The target is a ketosteroid isomerase-like protein from Deinococcales.

Target sequence: MNDQEILNFLRRHLESIYTRDWITYQATTAEDLALYEHFVTPHRQDGLAFHRFMIENSWATGGRSHHLSLLEPRVQWLADGQVAVISYTLMLSLASDSGIEHRSVNETRVIENREGEWQVVHVHKSPAGA

Starting nanobody, numbered sequentially along the chain: EVQLVESGGGLVQPGGSLRLSCAASGFTFSDYWMSWVRQAPGKGLEWIGRIRDDGDTKYNPSLQSLVTISRDNSKNTLYLQMNSLRAEDTATYYCARHPQYPGGKMYWGQGTTVTVSS

This is the structural model for those sequences.
């Protein structure tokens, strides 16, 4: 596993959220996930049950095109290449009736190789600038 | 400013029923999807369900037979009817306004506490 391969994994994982692909999301995410997502709640979210509902039902996404950009990603390898910490700014671009809107968030995701399966085990999000 | 105020919580016996209300102000209530979410003591957040602006509902499958979400757009009020309550339904219940896009902000009420106990 190298930088390009783990970034490809990350892109697949992220796209599964915004396309409501539960099968791919579950296959790429640990059952014991810990998540801080400041724009949803200040509390830590544990496990996958809340995320399943959120992915499937949190917003009206029908009819809007989207694009995900990973800005300035940095990969840090730990535990002899068994853990990747990836830090980046995620930019979501949305088509709307009034043009194209951009939203950004700084994210850190920790990805661990568990018995040959790479899984996201921790997510921390924080505000990006305007 | 967006405000959501839950009410109707309290002590209820197992097998009982309870109706919670959420009074909304500071936005055009009829334009937004709304949810009920709960948090049991020492547990994570659990979605109960959401209701669309047109009244269409979806529920957490584990709770679907026990709950009904409704809204009255003329009163800017969201409701949660709960039936056949069990001790495990003891939690703080939150009203929440959905964002209209991924990554948008959710707005939460302060919550109302429901205790199911003999």
């Amino acid at each position: 596993m190298n930088d390009q391969e783990i970034l490809n994994f990350l892109r697949r994982h992220l796209e599964s959220i915004y396309t409501r692909d539960w099968i791919t999301y579950q296959a790429t995410t640990a059952e014991d996930l810990a998540l801080y997502e400041h724009f949803v709640t200040p509390h830590r979210q544990d496990g996958l049950a809340f995320h399943r509902f959120m992915i499937e039902n949190s917003w009206a996404t029908g009819g809007r095109s989207h694009h995900l950009s990973l800005l300035e990603p940095r990969v840090q390898w730990l535990a002899d290449g068994q853990v990747a910490v990836i830090s980046y700014t995620l930019m979501l671009s949305l088509a709307s009736d009034s043009g194209i809107e951009h939203r950004s968030v700084n994210e850190t995701r920790v990805i661990e190789n568990r018995e040959g399966e790479w899984q996201v085990v921790h997510v921390h999000k924080s505000p990006a600038g305007a | 400013e967006v405000q959501l105020v839950e009410s109707g919580g309290g002590l209820v016996q197992p097998g009982g029923s309870l109706r919670l209300s959420c009074a909304a102000s500071g936005f055009t209530f009829s334009d937004y999807w709304m949810s009920w979410v709960r948090q049991a003591p020492g547990k994570g957040l659990e979605w109960i369900g959401r209701i669309r602006d047109d009244g269409d509902t979806k529920y957490n499958p584990s709770l679907q037979s026990l709950v009904t979400i409704s809204r009255d757009n003329s009163k800017n009020t969201l409701y949660l009817q709960m039936n056949s309550l069990r001790a495990e339904d003891t939690a703080t219940y939150y009203c929440a306004r959905h964002p209209q896009y991924p990554g948008g902000k959710m707005y939460w009420g302060q919550g109302t506490t429901v205790t199911v106990s003999s």

The structures and binding outcomes described here were all predicted by computer, and none was measured.

## Design 1: R50→S/P99→H

Substituting R50→S in the binder's CDR2 and P99→H in its CDR3 lowered predicted affinity. Serine still met target F53, but the nanobody shifted. Binder H98 lost its hydrogen bond to the backbone of target S58, while binder K58 gained one to target N57. Either substitution could have caused the move. The starting sequence remained the working design.

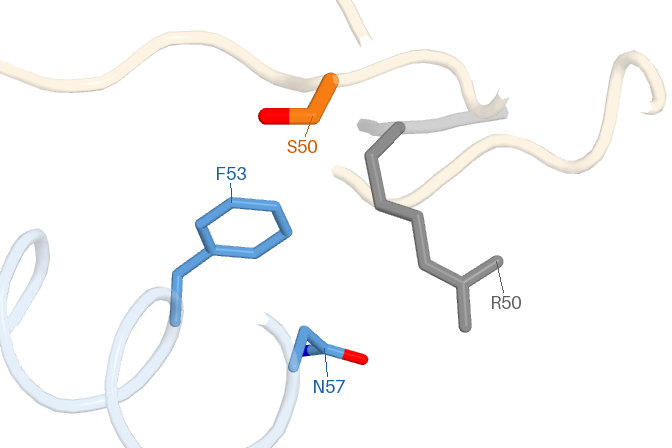
R50→S beside target F53 and N57, with the old side chain in gray, the new one in orange and target residues in blue. Each close-up shows one of several predicted models, with close polar atoms joined by dashes; the text goes by what most predictions agree on, which may be fewer bonds.

## Design 2: H98→N/Q100→M/P102→L

The CDR3 substitutions H98→N/Q100→M/P102→L left predicted affinity about level and were not kept. Asparagine preserved the hydrogen bond to the backbone of target S58, methionine stayed peripheral, and leucine took proline's place against target Y18 and W59. Each new residue apparently did much the same job as the old one.

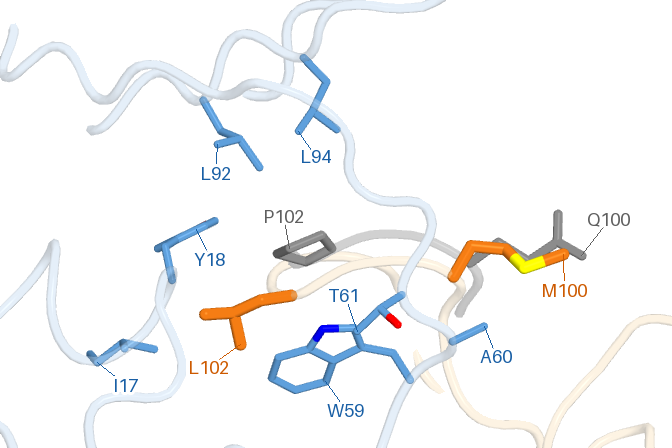
Q100→M/P102→L, with target residues including Y18, W59 and A60.

## Design 3: P99→G/Q100→Y

With P99→G/Q100→Y in CDR3, the binder came out behind in the prediction. Both positions lost their glancing contacts around target W59, and binder H98 no longer hydrogen-bonded to the backbone of target S58. Trading rigid proline for flexible glycine may have loosened the loop, though the tyrosine could share the blame.

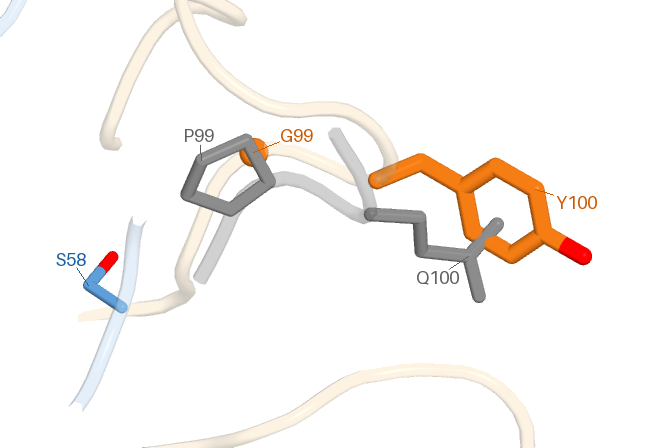
P99→G/Q100→Y near target S58.

## Design 4: P102→I/K105→Y

Another CDR3 pair, P102→I/K105→Y, roughly tied with the working design in the prediction and was set aside. Isoleucine kept proline's contacts with target Y18 and W59 and added L92. Tyrosine lay against target H38 and F39, where lysine had only grazed F39. Binder W33 lost contact with target W59, perhaps offsetting these additions.

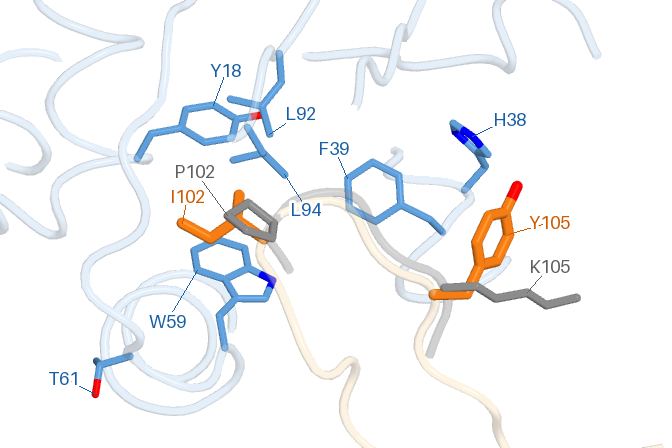
P102→I/K105→Y, with target residues including Y18, H38, F39, W59 and L92.

## Design 5: G104→E

The single CDR3 substitution G104→E increased predicted affinity, and this became the working design. Glycine had brushed target F39, and glutamate also came within reach of target R103. Attraction between their opposite charges is a plausible reason for the gain, although the contact was light.

Elsewhere, binder H98 now hydrogen-bonded to the side chain of target S58 instead of its backbone. Binder Y101 gave up its hydrogen bond to target R103 and settled against R64.

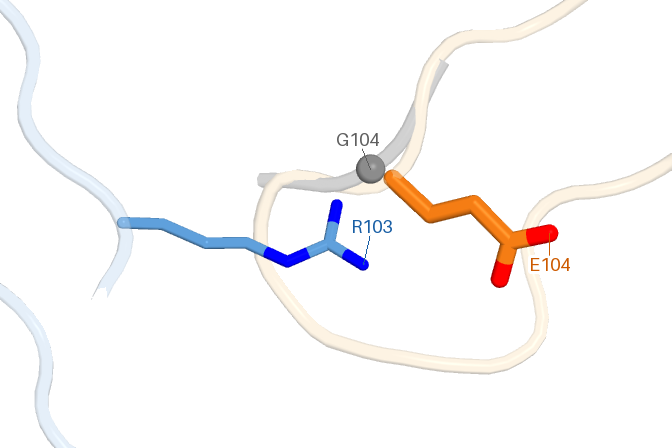
G104→E and target R103.

## Design 6: Y59→I

Y59→I, in the binder's CDR2, made little difference to predicted affinity and was not carried forward. Tyrosine and isoleucine alike only skimmed target F53, which suggests that this position contributed little to the interface.

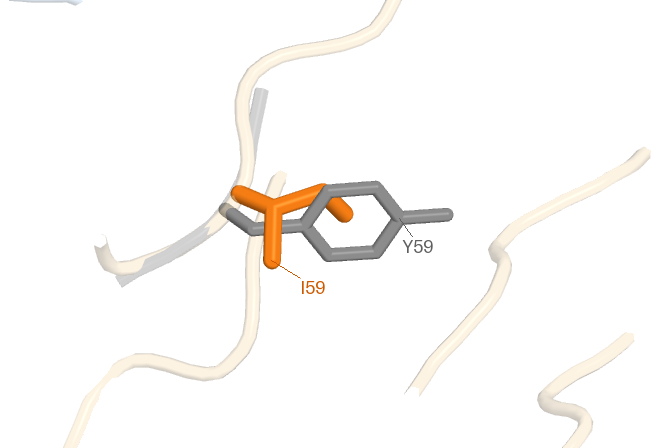
Y59→I on the binder, with no target residue close enough to show.

## Design 7: R50→K/K58→E

In CDR2, R50→K/K58→E was expected to hurt binding. Lysine at 50 kept arginine's contact with target F53 and added hydrogen bonds to N57, while position 58 lost only a faint contact with target F53. These contacts do not explain the decline. One possibility is that reversing the charge at 58 put an acid unfavorably near target E56.

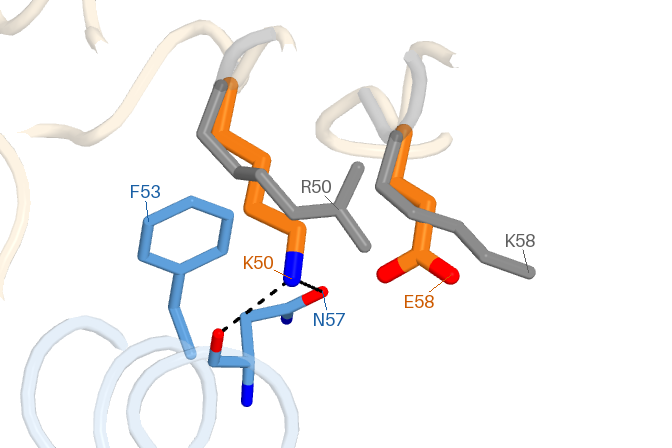
R50→K/K58→E beside target F53 and N57.

## Design 8: W33→L/Y101→L

Combining W33→L in CDR1 with Y101→L in CDR3 put the binder ahead in the prediction, and both leucines joined the working design. Tryptophan had rested on target S58 and A60, whereas L33 sat against target N57. L101 exchanged tyrosine's firm contact with target R64 for light touches in that area.

The neighbors gained as well. Binder R50 hydrogen-bonded to target N57, binder K58 formed a salt bridge with target E56, and binder P102 reached target L94. Removing bulky rings may have let the surfaces settle together, but neither substitution can be credited alone.

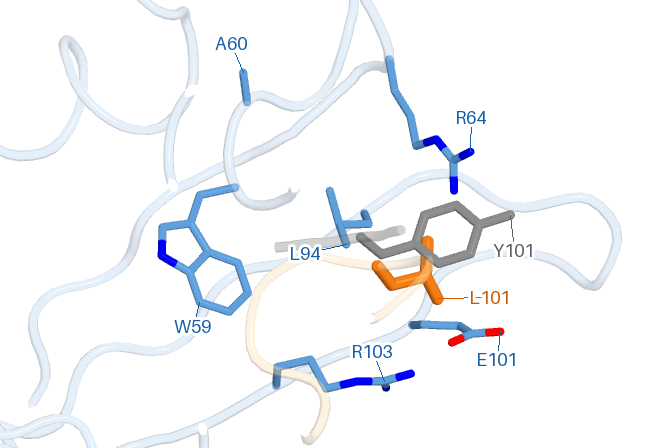
Y101→L, with target residues including W59, R64 and R103.

## Design 9: R50→Y/L101→Y

Predicted affinity decreased sharply with R50→Y/L101→Y, in CDR2 and CDR3. Y50 still touched target F53 and N57 but lacked arginine's hydrogen bond, and Y101 leaned on target R64 and L94. Binder L33 came away from target N57, and framework residues V37 and L45 from target F50. The rings seem to have made their own contacts at the expense of the wider fit.

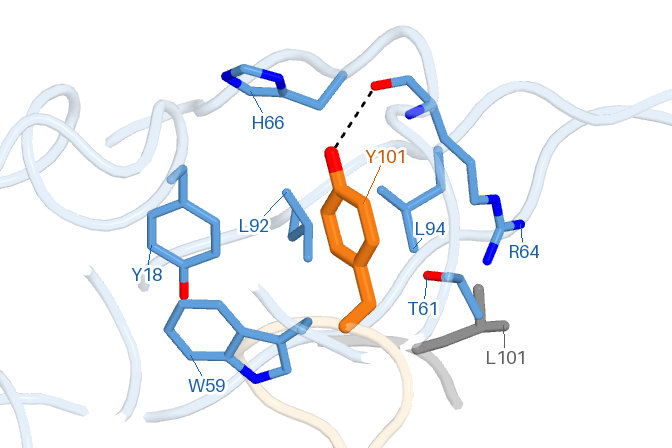
L101→Y, with target residues including W59, R64 and L94.

## Design 10: L33→H/R50→H/G103→M

L33→H/R50→H/G103→M, one substitution in each CDR, scored below the working design in the prediction. Methionine reached a largely hydrophobic target patch including F39, L90, L92 and V105, which glycine had hardly approached. However, H33 loosened its contact with target N57, H50 lacked the hydrogen bond to it, and binder V37 and L45 left target F50. Those losses may have masked any benefit from methionine.

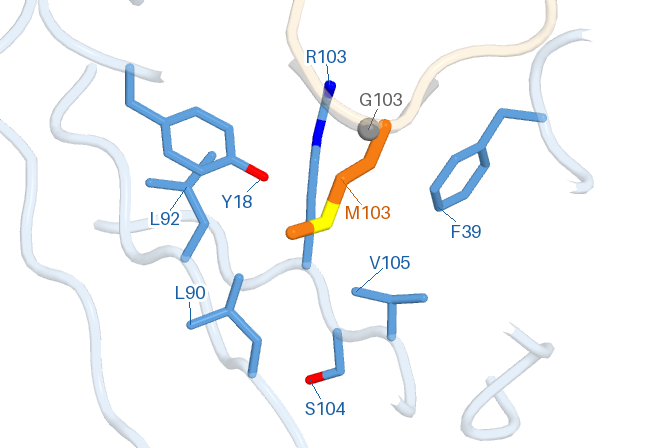
G103→M, with target residues including F39, L90, L92 and V105.

## Design 11: Q100→P

On its own, Q100→P in CDR3 was expected to hurt binding badly. Glutamine had made no lasting target contact, and proline only grazed target W59. The losses lay elsewhere, as binder L33, V37 and K58 parted from target N57, F50 and E56, respectively. Proline restricts the backbone, so it may have reshaped the loop and changed how the whole nanobody sat.

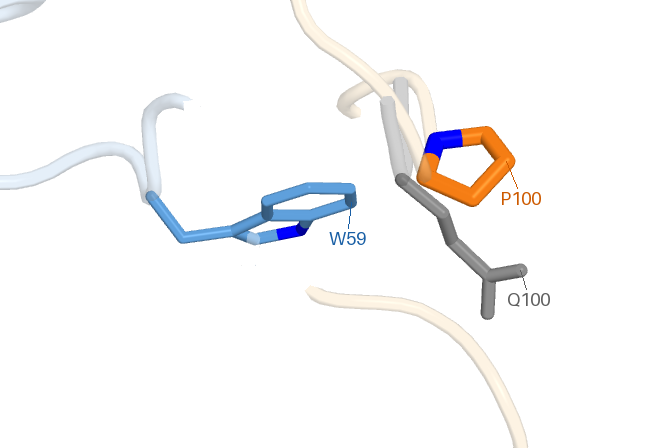
Q100→P near target W59.

## Design 12: L33→D/P102→Y/G103→V

The design carrying L33→D in CDR1 and P102→Y/G103→V in CDR3 came out far behind in the prediction. Tyrosine lost proline's contact with target L94 but hydrogen-bonded to K125, and valine engaged target F39 and R103. Aspartate, unlike leucine, did not hold on to target N57. A charge at 33 or a large ring at 102 could each have been costly.

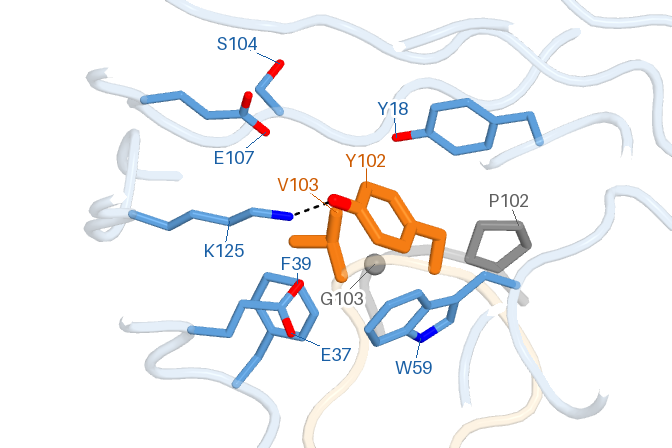
P102→Y/G103→V, with target residues including Y18, F39, W59 and K125.

## Design 13: P99→L/L101→F

P99→L/L101→F in CDR3 brought a large decrease in predicted affinity. Leucine added target F39 to proline's contacts with S58 and W59, and phenylalanine pressed against target R64, L94 and R103, where L101 had sat loosely. Meanwhile, the binder lost its salt bridge to target E56 and L33's contact with target N57. Extra bulk in CDR3 plausibly pulled the other loops out of place.

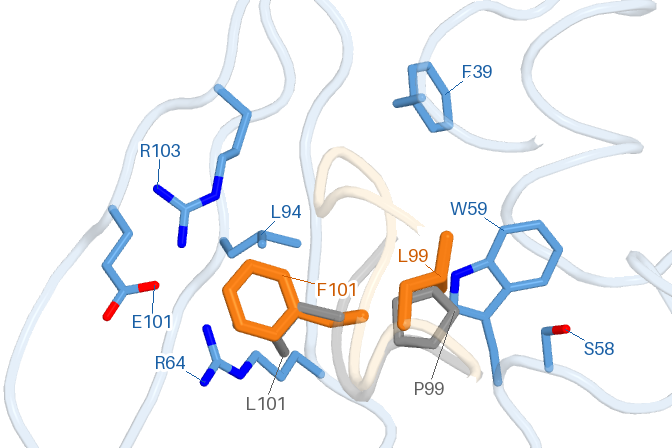
P99→L/L101→F, with target residues including F39, W59, R64 and L94.

## Design 14: L33→N

With L33→N in CDR1, the binder scored far below the working design in the prediction. Asparagine lost leucine's contact with target N57. Binder R50's hydrogen bond to that residue disappeared too, as did binder K58's salt bridge with target E56. Since leucine and asparagine are similar in size, leucine's nonpolar character probably helped hold these neighboring polar contacts in place.

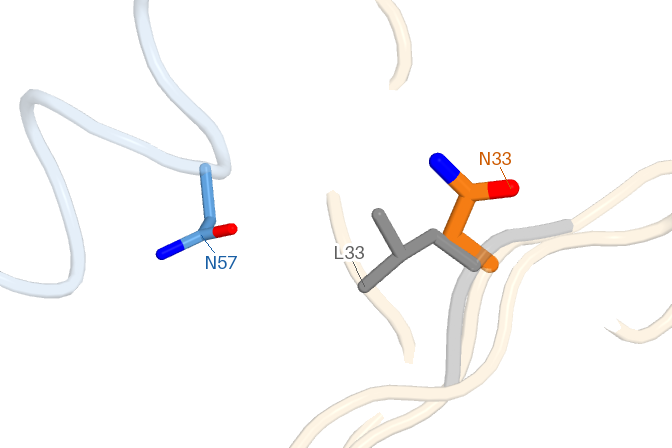
L33→N and target N57.

## Design 15: R52→K/D53→P/G103→L

R52→K/D53→P in CDR2, together with G103→L in CDR3, increased predicted affinity, and all three entered the working design. Positions 52 and 53 had no stable target contact before or after. Glycine 103 had only skimmed target F39 and W59, but leucine nestled among target Y18, F39, L92, R103 and V105. Covering that mostly nonpolar patch is the likeliest source of the gain, although an indirect effect from CDR2 cannot be excluded.

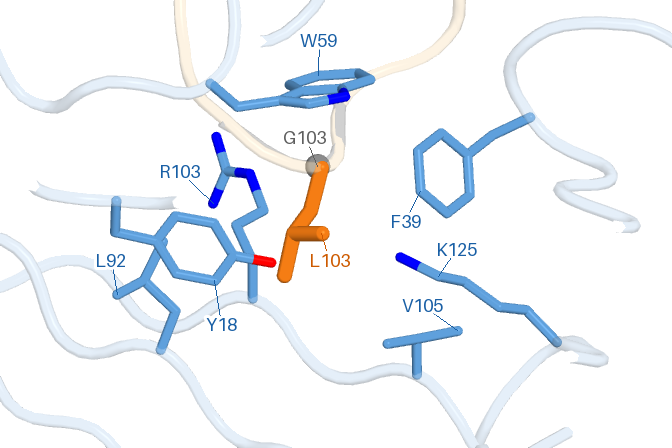
G103→L, with target residues including Y18, F39, L92 and V105.

## Design 16: H98→W/P102→V/K105→Y

Predicted affinity fell steeply after H98→W/P102→V/K105→Y in CDR3. Tryptophan spread across target F53, M54, N57 and S58 but lost histidine's hydrogen bond to S58. Valine gave up proline's contacts with target Y18, W59 and L94, and the salt bridge to target E56 also broke. Tyrosine again met target H38 and F39, as it had in design 4 with no net cost, making the other two substitutions likelier culprits.

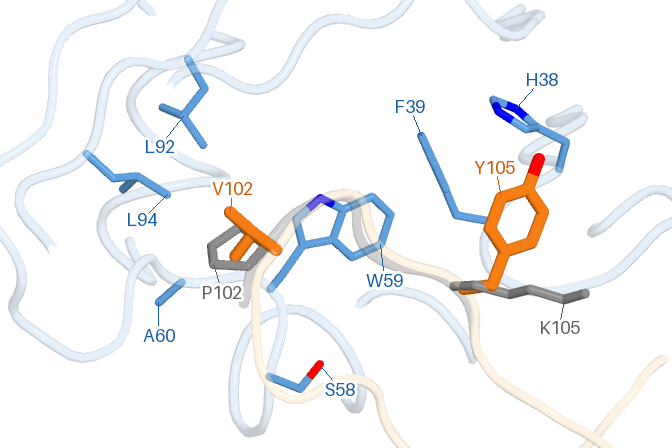
P102→V/K105→Y, with target residues including H38, F39, A60 and L92.

## Design 17: M106→D

M106→D, near the end of CDR3, left the binder far behind in the prediction. Methionine had lain against target V40 and M54 while its backbone hydrogen-bonded to that of target F39. Aspartate touched F39 but kept none of those interactions. A short, charged side chain is costly to remove from water and probably suited this greasy site poorly.

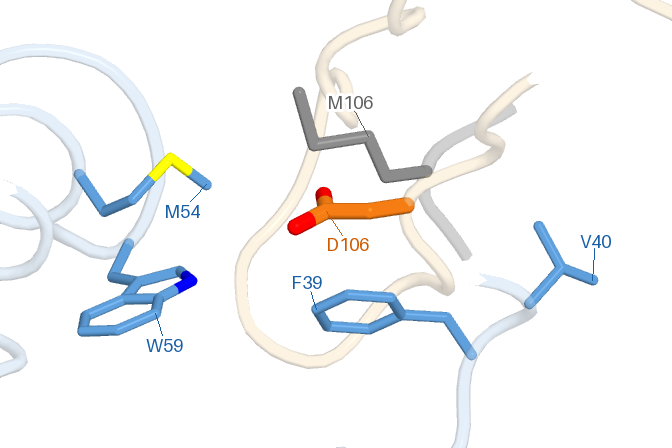
M106→D among target F39, V40, M54 and W59.

## What this target wants from a binder

Design 15 was the best overall, with predicted affinity far above that of the start and a confidently modelled interface. It carried W33→L/R52→K/D53→P/Y101→L/G103→L/G104→E.

Final sequence: EVQLVESGGGLVQPGGSLRLSCAASGFTFSDYLMSWVRQAPGKGLEWIGRIKPDGDTKYNPSLQSLVTISRDNSKNTLYLQMNSLRAEDTATYYCARHPQLPLEKMYWGQGTTVTVSS

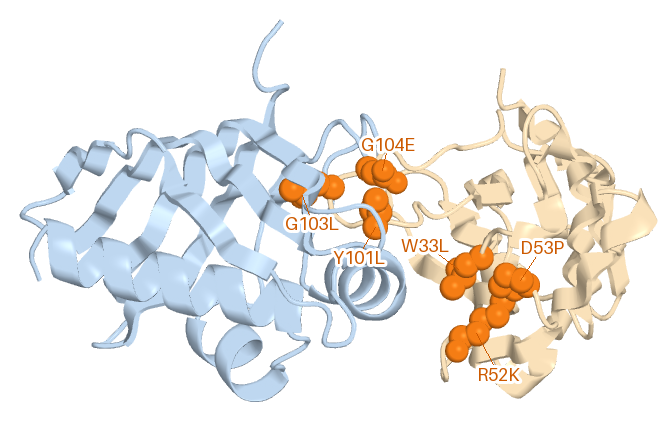
The final complex, with the target in pale blue, the binder in pale orange and side chains that differ from the start as orange spheres.

The predictions favor nonpolar side chains over the target's hydrophobic surfaces. Binder framework residues V37, L45, W47 and W108 gathered around target F50. In CDR3, P102 and L103 covered the patch around target Y18 and L92, while M106 met target V40 and M54. Leucine and isoleucine also appeared acceptable at 102.

Around the target's E56 to S58 stretch, the favored arrangement is a positive K58 for the salt bridge, R50 and H98 for hydrogen bonds, and a medium-sized, nonpolar L33. Every design that replaced R50 fell behind, though always with other substitutions present. An acid is favored at binder position 104, where glutamate formed a salt bridge with target R103 in the final model.

The clearest things to avoid, each tested alone, are asparagine at 33, proline at 100 and aspartate at 106. Combined substitutions also argue against replacing P99 or putting an aromatic ring at 101. Above all, the predictions favor adding contact only where the existing framework contacts, hydrogen bonds and salt bridges can largely stay in place.